User: The target is the transcriptional antiterminator Rof, from Gammaproteobacteria.

Target sequence: MTDYRPISCALYSRYEVAILHRTPLRVRWRAADGVTHVETLTPEDLVTRDGEEFLVGHNGAGESRCLRLDRVATVPADAQASPA

Starting nanobody, numbered sequentially: QVQLVESGGGLVQAGGSLRLSCAASGFTSSDIDTHWYRQAPGKEREWVAAILDDASDTHYADSVKGRFTISRDNAKNTVYLQMNSLKPEDTAVYYCNVEEWGDDGRPDNYWGQGTQVTVSS

Reply: All structures and binding effects here are inferred by computation, and none is measured.

User: How does the nanobody fare with D104G and P107A, both in CDR3?

Reply: The pair underperforms in silico. Originally, D104 makes a backbone hydrogen bond to target R71, and P107 grazes target D70. The variant has no reliable pose, and neither edit can be singled out.

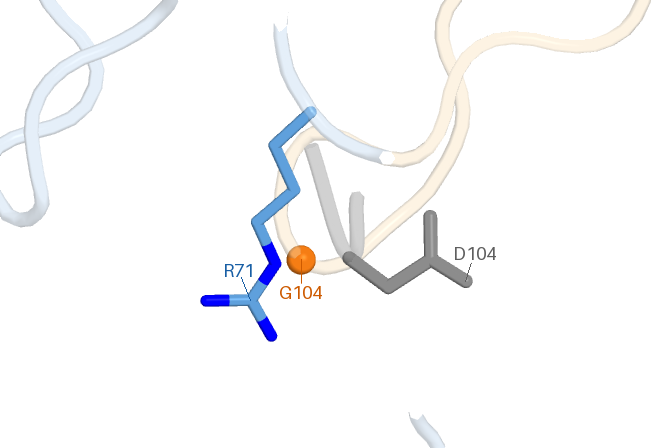
D104G beside target R71, with the old side chain gray, the new one orange and target residues blue. Here and below, any dashes link polar atoms that lie close in one sampled model; the text goes by what most predictions agree on, which may be fewer bonds.

User: What about P107S alone?

Reply: It comes out behind in the prediction, with no dependable placement. Proline's faint contact with target D70 hardly explains that, so its rigid ring may matter more for shaping the loop.

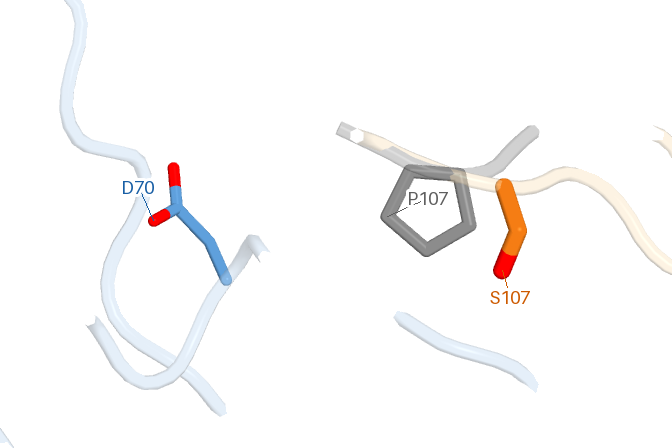
P107S beside target D70.

User: And L52P in CDR2 with E99R in CDR3?

Reply: This variant underperforms in silico and cannot be placed confidently. L52 rests against target V38, and E99 forms a salt bridge with target R28. Proline could distort CDR2, or arginine could repel R28.

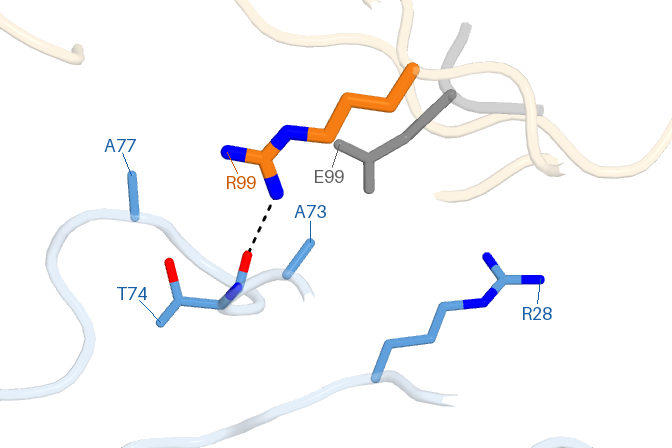
E99R with target R28, A73, T74 and A77.

User: How do L52I and P107G do together?

Reply: They come out behind in the prediction. Isoleucine keeps a hydrophobic group where leucine meets target V38, while glycine removes the proline ring. With the pose uncertain, their effects cannot be separated.

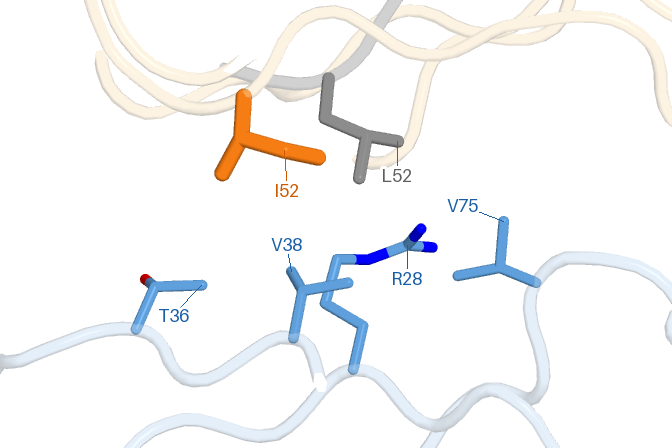
L52I with target R28, T36, V38 and V75.

User: And P107G by itself?

Reply: It also underperforms in silico, again without a reliable pose. This edit could account for the previous trial, leaving L52I unjudged. The starting design remains the incumbent.

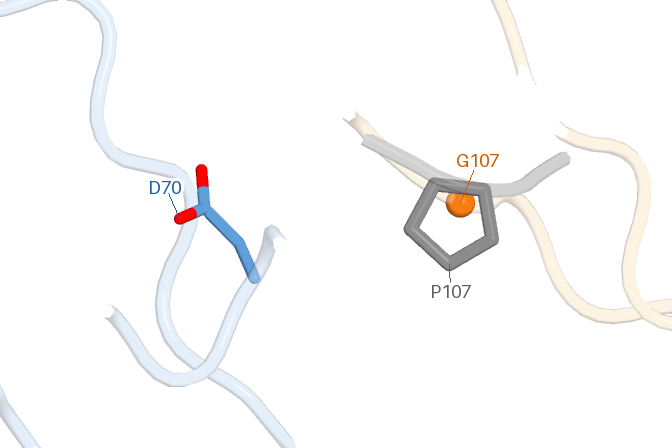
P107G beside target D70.

User: What happens with H59L in CDR2 and R106K in CDR3?

Reply: The pair comes out ahead in the prediction and becomes the incumbent. H59 only brushes target R26, whereas leucine packs against target R26 and V75. Like arginine, K106 hydrogen-bonds to the backbone of target D3 and pairs with D70, close to the positive R68. It gives up packing on R5 but adds a salt bridge to D3.

The pose also shifts. Target R28 trades binder E99 for D31, binder Y37 bonds to the backbone of target A77, and binder W101 swaps packing on target R30 for R71. Either edit could drive the gain.

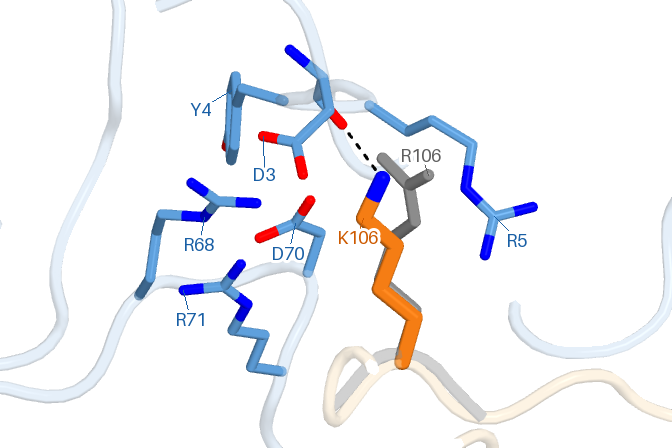
R106K with target D3, R5, R68, D70 and R71.

User: What do L52F and the CDR3 edit G102L do?

Reply: Together they underperform the incumbent in silico, and no trustworthy pose emerges. Both add bulk, one where L52 meets target V38, the other where G102 makes a backbone hydrogen bond to target R30. This trial cannot tell them apart.

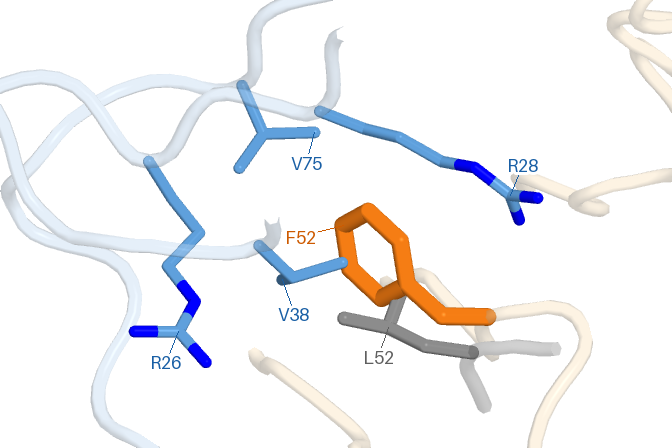
L52F with target R26, R28, V38 and V75.

User: Suppose CDR3 takes G102A, D103E and P107I?

Reply: That design comes out behind in the prediction. A102 loses glycine's hydrogen bond to target R30, and E103 loses aspartate's light touch there. I107 engages more than proline does, bonding backbone to backbone with target D70 and packing on R71, V72 and A73. But the pose moves, and binder Y37, L52 and W101 each lose a contact. The local gain may come at the expense of the wider fit.

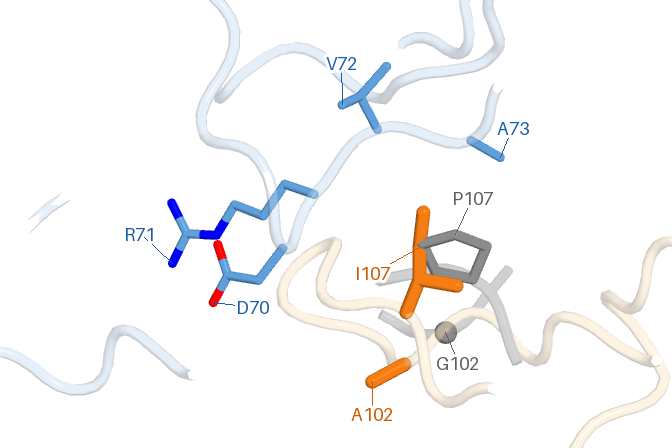
P107I and G102A with target D70, R71, V72 and A73.

User: How about D31E and D33W in CDR1, plus D103E?

Reply: The trio underperforms badly in silico, with no credible pose. In the incumbent, D31 forms salt bridges with target R28 and R30, D33 pairs with R28, and D103 only skims R30. Replacing an acid with bulky tryptophan is a plausible cause, though it is not isolated.

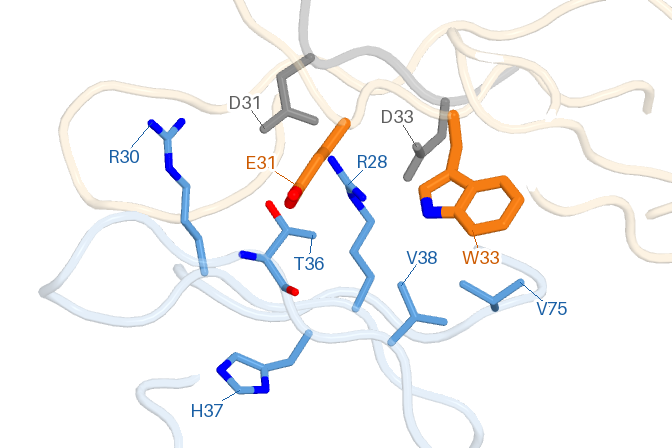
D31E and D33W, laid onto the earlier design's pose, with target R28, R30, T36 and V38.

User: What does L52F do on its own?

Reply: It outperforms the incumbent in silico and is carried forward. Leucine packs only on target V38, while phenylalanine reaches R28 and V75 too, although binder D33 loses its packing on R28. The broad ring probably covers this partly hydrophobic surface better. That points to G102L, alone or in combination, as the trouble in the earlier pairing.

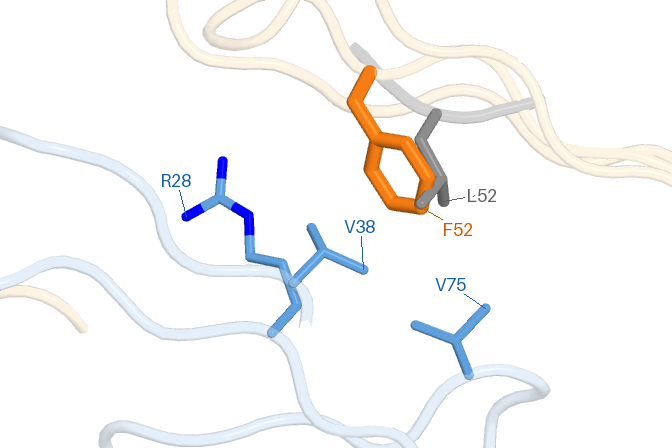
L52F with target R28, V38 and V75.

User: And D31Y?

Reply: It comes out far behind in the prediction, lacking a reliable pose. Tyrosine is large and neutral, so it cannot reproduce aspartate's salt bridges to target R28 and R30. Negative charge appears important here.

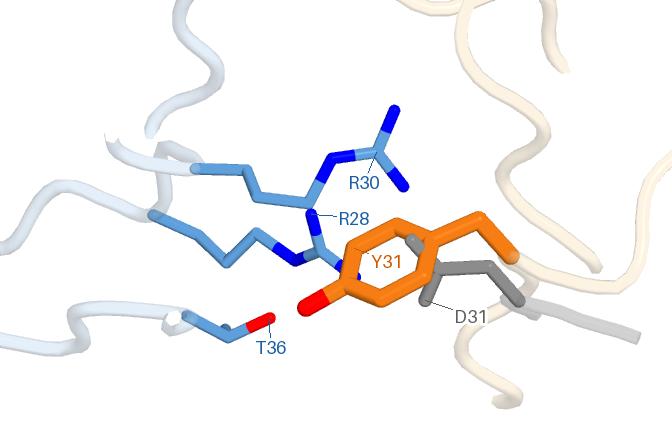
D31Y, laid onto the earlier design's pose, with target R28, R30 and T36.

User: What comes of E99I, G105F and D108Y, all in CDR3?

Reply: This combination outperforms the incumbent in silico and replaces it. G105 lies lightly against target R30, D70 and R71, whereas F105 packs on R30, A32 and R71. Aromatic rings can sit well along arginine side chains, making this a likely contributor, though no trial isolates it. I99 and Y108 make no lasting target contact, giving up E99's faint touch on target A73 and A77 and D108's salt bridge with target R5.

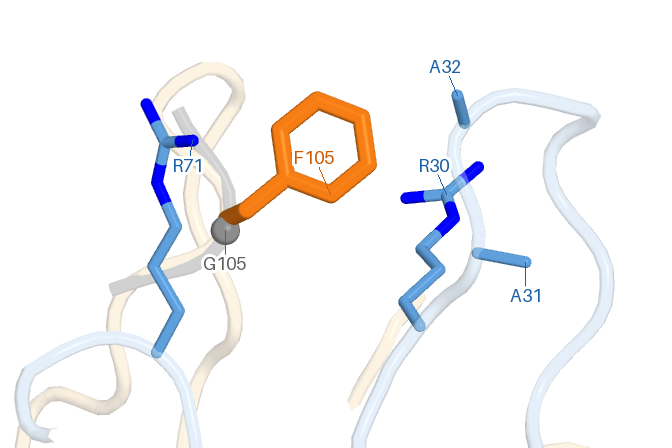
G105F with target R30, A31, A32 and R71.

User: How about D31E, D53E and K106R?

Reply: They come out about level in the prediction, so the incumbent stays. E31 keeps the salt bridge to target R30 but loses R28. In CDR2, E53 drops aspartate's hydrogen bond to target T36. R106 retains lysine's bonds to target D3 and D70 and adds packing on R5, while binder P107 gains packing on target A73. The charges are conserved, and small gains and losses may cancel.

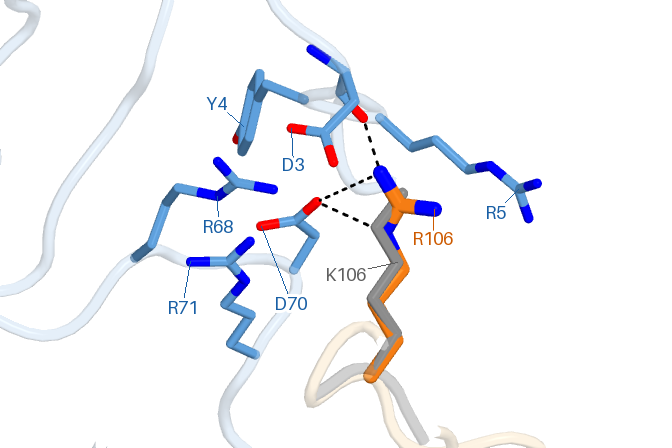
K106R with target D3, R5, R68, D70 and R71.

User: What about D31R, D33S and F105P?

Reply: In silico, they underperform by a wide margin, leaving the pose unresolved. The edits remove both CDR1 acids facing target R28, put a positive charge near it, and delete the ring resting on target R30, A32 and R71. Any of these could hurt.

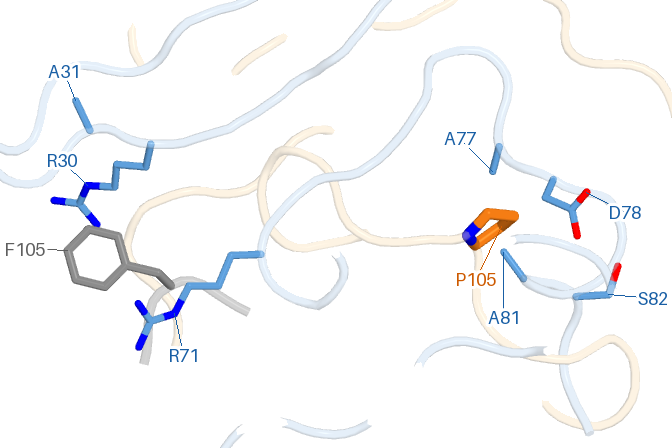
F105P, laid onto the earlier design's pose, with target R30, A31 and R71.

User: And N109S in CDR3?

Reply: It comes out behind in the prediction. Neither residue contacts the target consistently, so the effect seems indirect. Binder D31 loses its salt bridge to target R28, while binder W101 and P107 gain contacts with target R30 and R71, respectively. These changes do not clearly explain the result.

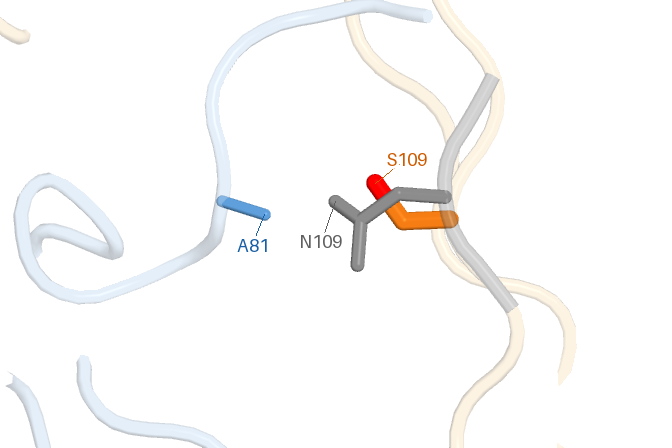
N109S with target A81.

User: What happens with K106G?

Reply: It underperforms heavily in silico, with no convincing pose. Lysine hydrogen-bonds to the backbone of target D3 and forms a salt bridge with D70. Glycine has no charged side chain to offer and may also loosen the loop.

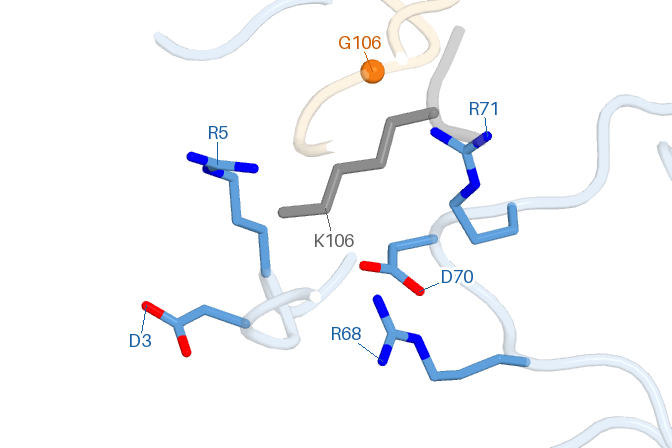
K106G with target D3, R5, R68, D70 and R71.

User: Which design is best overall?

Reply: The incumbent carrying L52F, H59L, E99I, G105F, R106K and D108Y. It comes out far ahead of the start in the prediction, with moderate confidence in its interface.

Final sequence: QVQLVESGGGLVQAGGSLRLSCAASGFTSSDIDTHWYRQAPGKEREWVAAIFDDASDTLYADSVKGRFTISRDNAKNTVYLQMNSLKPEDTAVYYCNVIEWGDDFKPYNYWGQGTQVTVSS

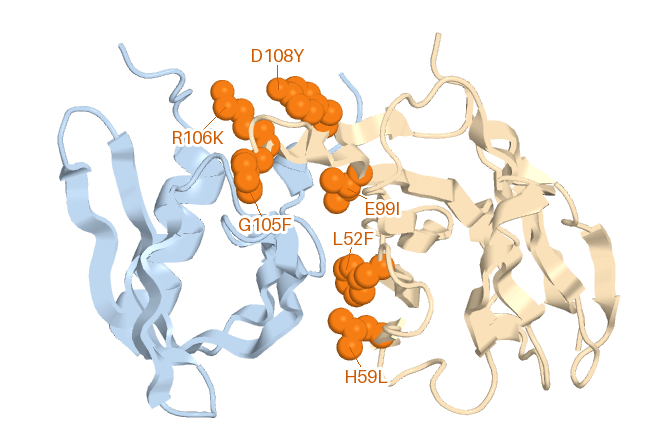
The final complex, with the target pale blue, the binder pale orange and side chains that differ from the start as orange spheres.

User: What does this target want from a binder?

Reply: The predictions favor acids at binder positions 31 and 33, facing target R28 and R30, and lysine or arginine at 106, reaching target D3 and D70. They favor phenylalanine at 52, against target R28, V38 and V75. Binder L59 on target R26 and F105 on R30, A32 and R71 also fit, though each arrives with other edits. Binder W101 on target R28 and R71 to A73, and framework W47 on V75 and P76, add aromatic packing, but neither is varied.

The predictions argue against removing the CDR1 acids, stripping the side chain from 106, replacing P107 or changing N109 to serine, and probably against enlarging G102. Even binder residues with little target contact can matter, perhaps by holding CDR3 in shape.